# Mutating a nanobody against archaemetzincin

Target, archaemetzincin from unclassified Theionarchaea: MDLIGIIPTGKVWGLILTDIILDVKEEFRKAGKDVSLDILTERPYPIPRLAFDVNLGKYRVEGFLLKGLDIKTEVERIYKISIDKVLILTDVDICDPPNMNGIGYADMTHLFAIVSMYKLQKGASKAVLKERMVKESLHELGHTYGLDHCSKNNCPMSESHSVLEVDQKSSEFCPRCIAELSESGYGEYWGV

Starting nanobody, numbered sequentially along the chain: EVQLVESGGGLVQPGGSLRLSCAASGFTFSNGIASWVRQAPGKGLEWVSYIFGFTGNTNYADSVKGRFTISRDNSKNTLYLQMNSLRAEDTASYYCARLISDDGLYLVWGQGTLVTVSS

Co-folded model of the target and the binder:
Amino acid sequence: MDLIGIIPTGKVWGLILTDIILDVKEEFRKAGKDVSLDILTERPYPIPRLAFDVNLGKYRVEGFLLKGLDIKTEVERIYKISIDKVLILTDVDICDPPNMNGIGYADMTHLFAIVSMYKLQKGASKAVLKERMVKESLHELGHTYGLDHCSKNNCPMSESHSVLEVDQKSSEFCPRCIAELSESGYGEYWGV
Amino acid sequence: EVQLVESGGGLVQPGGSLRLSCAASGFTFSNGIASWVRQAPGKGLEWVSYIFGFTGNTNYADSVKGRFTISRDNSKNTLYLQMNSLRAEDTASYYCARLISDDGLYLVWGQGTLVTVSS
């Protein structure tokens, strides 16, 4: 069973974290993947000030990745915990030029996912914001498991360029993504 | 400033029980990860158990699983280790430890409390 370590940053804190943990776990469980999600910090970690790009007015994802790696490494060393994935949650606008999508990011090493509520929280009730955060967390974590974008709009792996597109997609993985998750979870579900 | 103080150690016969306490000041156990580690005479540090503050999920070293229970009391800001069915090999100094993730990463330890399991 994989451990997904959550690092909330900025002002991301409170009952929304409990809701995200429960719903993301349940959607992976429905897809046949048993995961654990836990918070790695005692409070939201400070926004990395050096990541701010004054010309873009946004925070570069690299700054979050560096702090995420530091926290992952020290938690593993001190507590003898094995952390398989890291999900970083933030309330500031992010970028990874030339990709200026400020909603989410997944790194090439398949270890880190980032989701920003900056755009997702606009005009949102607590329930709507939670739904948006769950969908995008599943999307970016799906990338860390090797999933590509899905052409179907009934899957969190559907590509979303706007908050409206996030609202239109499903939080349930489609059958193709479910099959691929079983393959990426080598040795987990195989009955080994 | 974060401070951790362990207590509850002592001499106990094999098969006996003890409850260790770790009182925290400066921060709370309820949000972060906390652990018990031990050091037997002449040996290195051995991880015993951890608890995730937010979810309350726990894990144990195989050597203590089923005999030891980690818990916390948020109203007293105190971490506990209930040790049952004690054995001679459980003789050690027991420490509570916590990684503080404020504007930096640093490890805080208590002074330790000695547990001696002997006939």

All complexes here are computer models, and the binding outcomes drawn from them are predictions rather than measurements.

## Design 1

What does L107E in the nanobody's CDR3 do?

It improves predicted binding. Leucine lies against the target's I78, and glutamate keeps that contact while adding a salt bridge to target R77. The new charge pair probably outweighs repulsion from nearby target E74. This design becomes the reference, on which further mutations are made and judged.

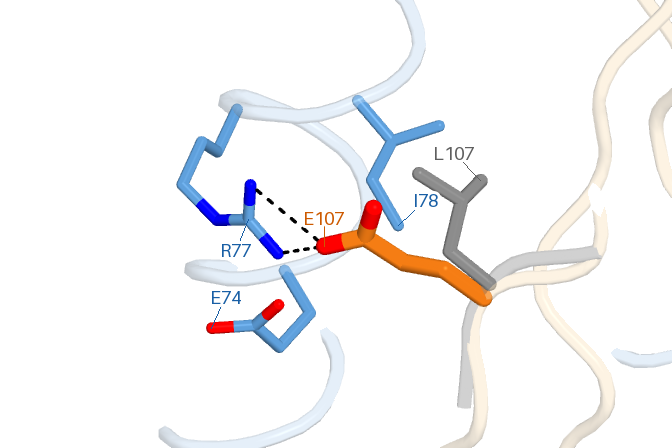
L107E beside target E74, R77 and I78, with the old side chain gray, the new one orange and the target's residues blue. Dashes in these pictures mark polar contacts in a single prediction; the discussion ignores those that don't recur across predictions.

## Design 2

How does S101I in CDR3 compare with the reference?

Predicted affinity rises sharply. Serine touches target T41 and Y45 and hydrogen-bonds to E42. Isoleucine gives up the hydrogen bonding, keeps the other contacts and reaches target I71. Covering this largely nonpolar patch seems worth more than the polar bonds. S101I joins L107E in the reference.

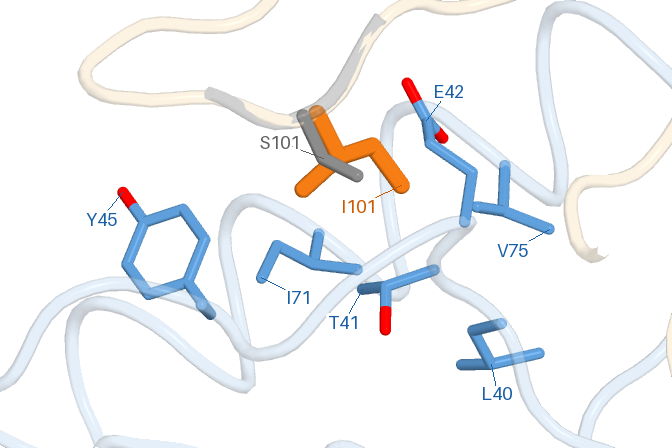
S101I with target T41, E42, Y45 and I71.

## Design 3

Does I33V in CDR1 make a difference?

Yes, it gives a far poorer predicted binder. Isoleucine rests against target L40, Y79 and I81. Valine, one carbon smaller, keeps its packing and backbone hydrogen bond with Y79 but misses the others, which suggests that it underfills this hydrophobic site. The reference keeps I33.

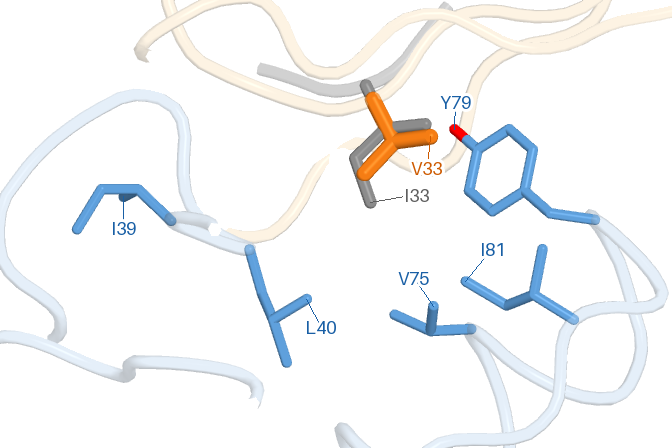
I33V with target L40, Y79 and I81.

## Design 4

What follows from D103N in CDR3?

Predicted binding is essentially unchanged. Aspartate only grazes target Y45 and P46, while asparagine settles against P46. Neither the charge nor the closer contact appears to matter much at this edge of the interface, and the mutation is not kept.

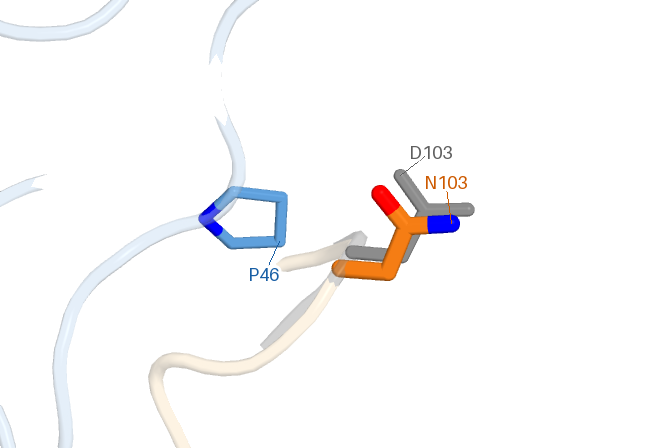
D103N with target P46.

## Design 5

How does the nanobody fare with E107W in CDR3?

Its predicted affinity falls steeply. Tryptophan still contacts target I78 and adds Y79, but the salt bridge to R77 is gone. Glutamate outperforms both leucine and tryptophan, so charge pairing probably matters more here than nonpolar area. E107 stays.

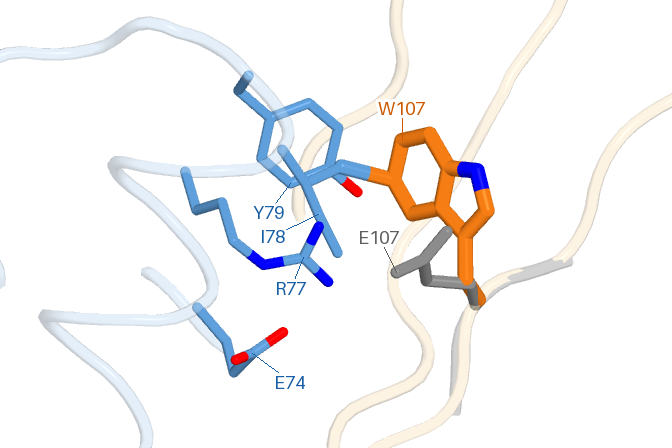
E107W with target R77, I78 and Y79.

## Design 6

What happens when N31F in CDR1, G53S in CDR2 and I101A in CDR3 come together?

By the model, the design is much less likely to bind. In the reference, N31 touches target W13 and E42, G53 has no consistent partner, and I101 covers target T41, Y45 and I71. The mutant cannot be placed reliably on the target, so its contacts offer no explanation. Losing the isoleucine's bulk is a plausible cost, but no mutation can be singled out. None is kept.

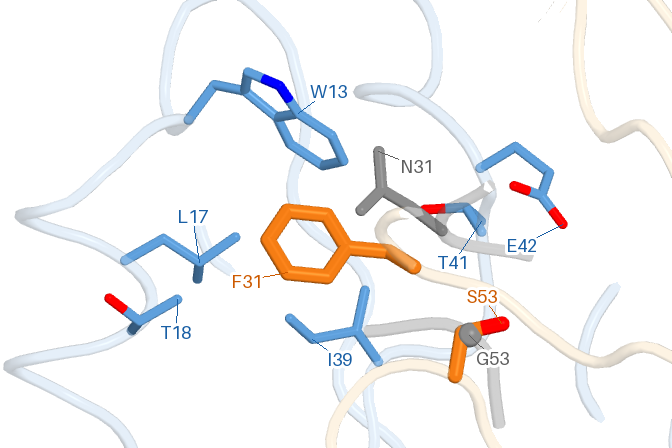
N31F and G53S with target W13, L17, I39 and E42.

## Design 7

What is the effect of L105D in CDR3?

It is expected to reduce affinity greatly. Leucine lies across target D70, I71 and E74, whereas aspartate only brushes target Y45 and I71. The likely problem is lost packing, compounded by bringing a negative charge toward an acidic stretch of helix. The reference stands.

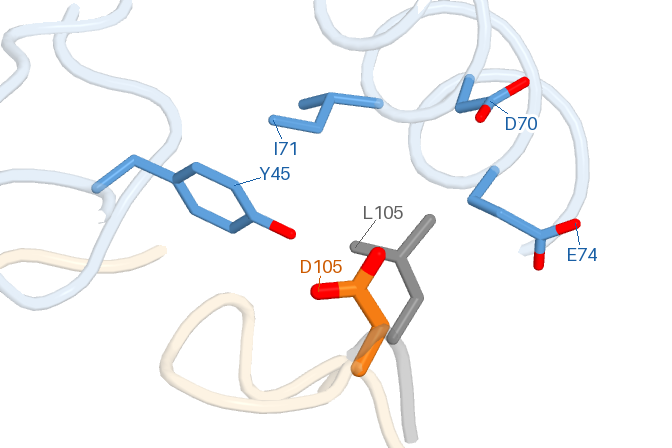
L105D with target Y45, D70, I71 and E74.

## Design 8

How does F27Y in CDR1 perform alongside Y50Q and F54Y in CDR2?

Predicted binding is strongly reduced. Position 27 loses a marginal contact with target E42, and Q50 only skims target I81, where tyrosine sits snugly. Y54 gains hydrogen bonds to target T18 and the G14 backbone but loses phenylalanine's contact with target I21. The new bonds may not repay the lost packing, though the individual effects cannot be separated. All three are dropped.

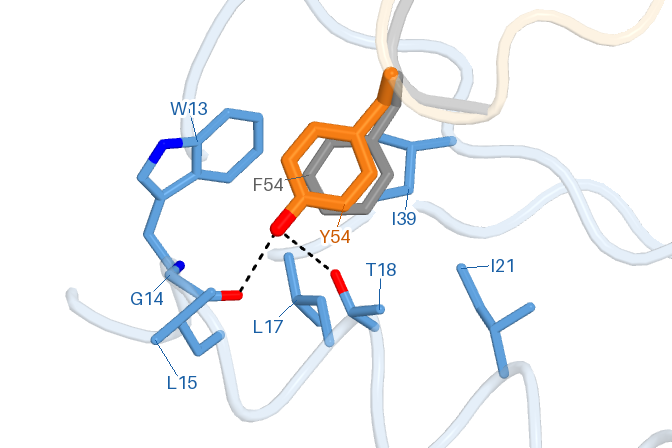
F54Y with target W13, G14, T18 and I21.

## Design 9

Where does I33G in CDR1 leave the design?

It is a much poorer predicted binder. Glycine preserves the backbone hydrogen bond to target Y79 but has no side chain to meet L40, Y79 or I81. The nanobody's F54 also loses touch with target W13 and L17. Evidently the backbone bond cannot stand in for side-chain packing, and I33 remains.

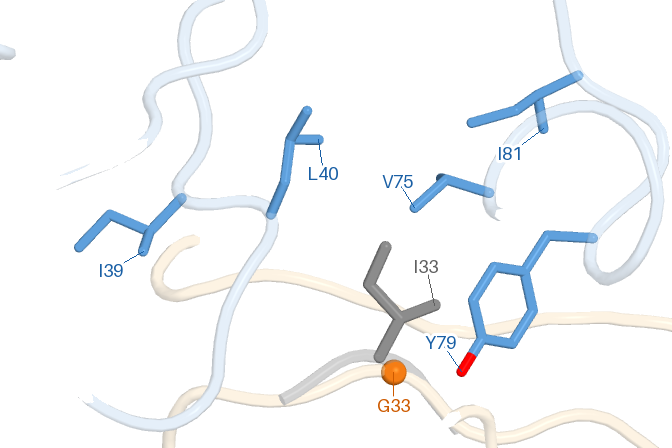
I33G with target L40, Y79 and I81.

## Design 10

What comes of combining Y50H in CDR2 with L105F and Y106R in CDR3?

The result is a better predicted binder. H50 retains tyrosine's contact with target I81 and adds a hydrogen bond to the target's Y79 backbone. F105 covers target D70, I71 and E74, as leucine does. Position 106 has no persistent contact before or after. The added bond or the broader ring at 105 could contribute, but neither is tested alone. All three mutations enter the reference.

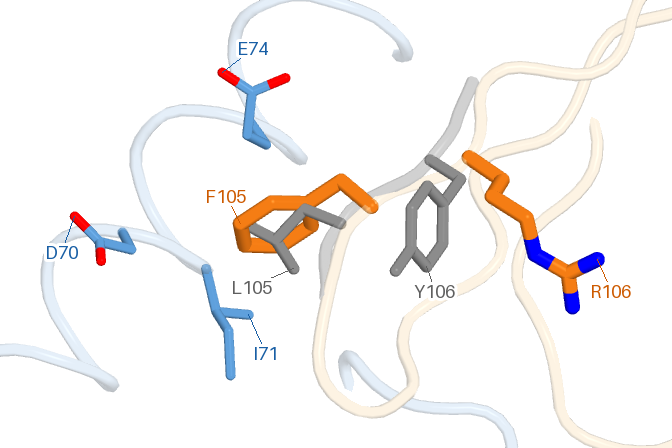
L105F and Y106R with target D70, I71 and E74.

## Design 11

How does F52M in CDR2 change things?

Predicted affinity falls. Phenylalanine spans target D38 and I81, while methionine touches only D38. A rigid, flat ring may bridge these residues better than a flexible chain. F52 is retained.

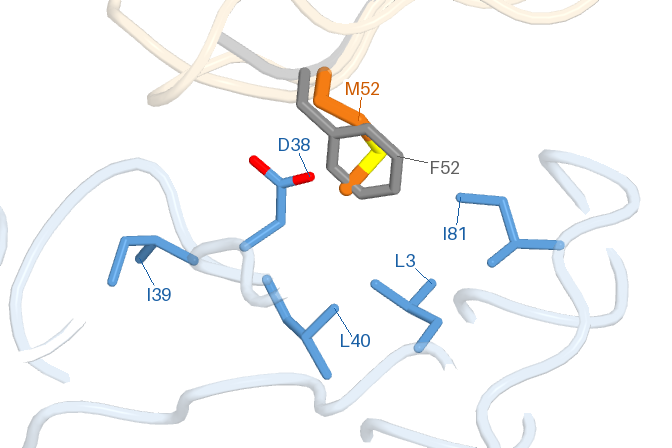
F52M with target D38 and I81.

## Design 12

What do N31S in CDR1, T55Y in CDR2 and D102W in CDR3 do together?

They make binding far less likely, by the model. S31 loses target W13 but hydrogen-bonds to the target's E42 backbone. Y55 extends beyond threonine's partner, target D38, to T18, I21 and L22, and W102 firms up a faint contact with target R43. Elsewhere, the nanobody's W47 and H50 lose their hydrogen bonds to target Y79, and its F54 leaves target W13. The bulkier residues may gain contacts by disturbing the existing fit, although the cause is not isolated. The reference is unchanged.

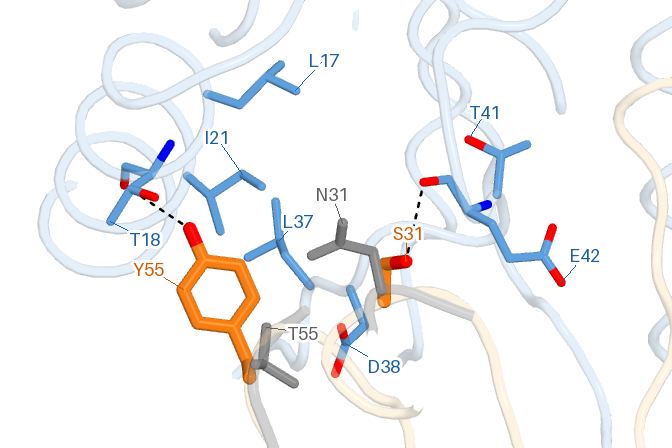
T55Y and N31S with target T18, I21, D38 and E42.

## Design 13

Does R98G in CDR3 matter?

It does: predicted binding is reduced. Arginine forms a salt bridge with target E42, whereas glycine makes only a glancing contact with target Y79. The missing charge pair is a likely cause, perhaps along with a looser loop. R98 stays.

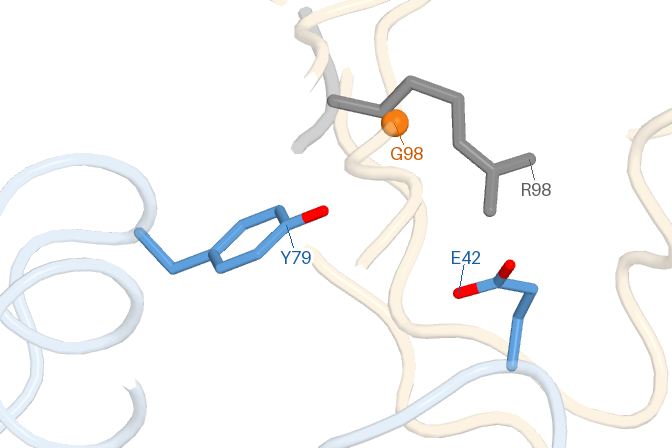
R98G with target E42 and Y79.

## Design 14

What results from I33L in CDR1?

The mutation is expected to reduce affinity. Leucine keeps the packing and backbone hydrogen bond with target Y79 but, like valine and glycine, loses target L40. Since leucine and isoleucine are isomers, the branching of the side chain seems to count as well as its size. I33L is set aside.

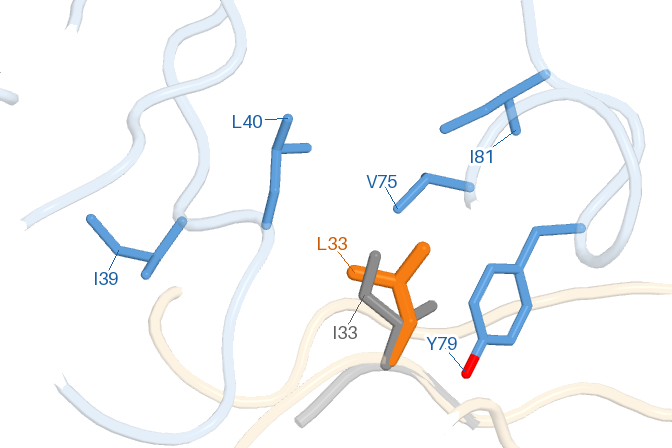
I33L with target L40 and Y79.

## Design 15

How do N31Y and I33D in CDR1 fare with D102N in CDR3?

They yield a poorer predicted binder. Y31 keeps asparagine's contacts with target W13 and E42, while D33 holds target Y79 but loses L40. N102 engages more closely than aspartate, touching target R43 and hydrogen-bonding to E42 and the P44 backbone. However, the nanobody's R98 loses its salt bridge and H50 its hydrogen bond. The losses apparently outweigh the gains, though each mutation's share is unknown. None is adopted.

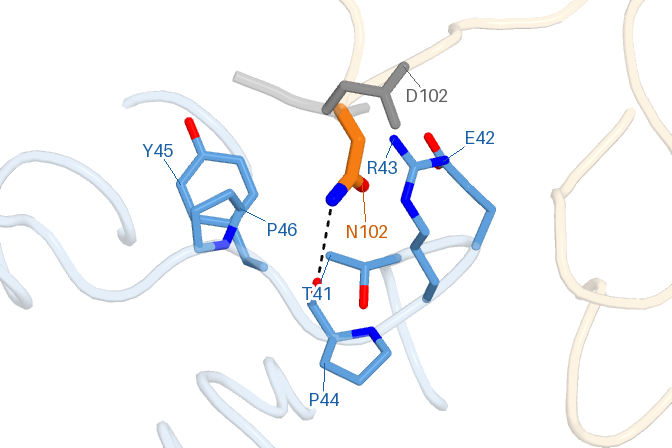
D102N with target E42, R43 and P44.

## What the predictions favor

Design 10 is the best overall, and a far better predicted binder than the start. It carries Y50H, S101I, L105F, Y106R and L107E.

Final sequence: EVQLVESGGGLVQPGGSLRLSCAASGFTFSNGIASWVRQAPGKGLEWVSHIFGFTGNTNYADSVKGRFTISRDNSKNTLYLQMNSLRAEDTASYYCARLIIDDGFREVWGQGTLVTVSS

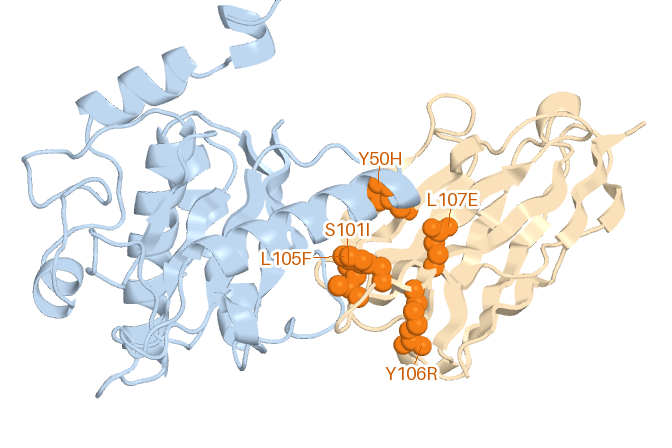
The final complex, with the target pale blue, the nanobody pale orange and side chains that differ from the start as orange spheres.

The predictions favor closely fitted nonpolar side chains: isoleucine at 33 against target L40 and Y79, isoleucine at 101 against target Y45 and I71, phenylalanine at 52 against target I81, and leucine or phenylalanine at 105. The nanobody's F54 and L99 also cover hydrophobic surface, though neither is tested alone.

Around this packing, they favor complementary charges, with R98 facing target E42 and E107 facing target R77. The modeled interface also uses hydrogen bonds from W47 and H50 to the target's Y79 backbone, and from T55 and N57 to target D38.

They disfavor shrinking or reshaping I33, placing aspartate at 105, and giving up the charge pairing at 98 or 107. New contacts alone are a poor guide: a salt bridge from nanobody D102 to target R43 appears in several much poorer predicted binders, each of which sacrifices an established interaction.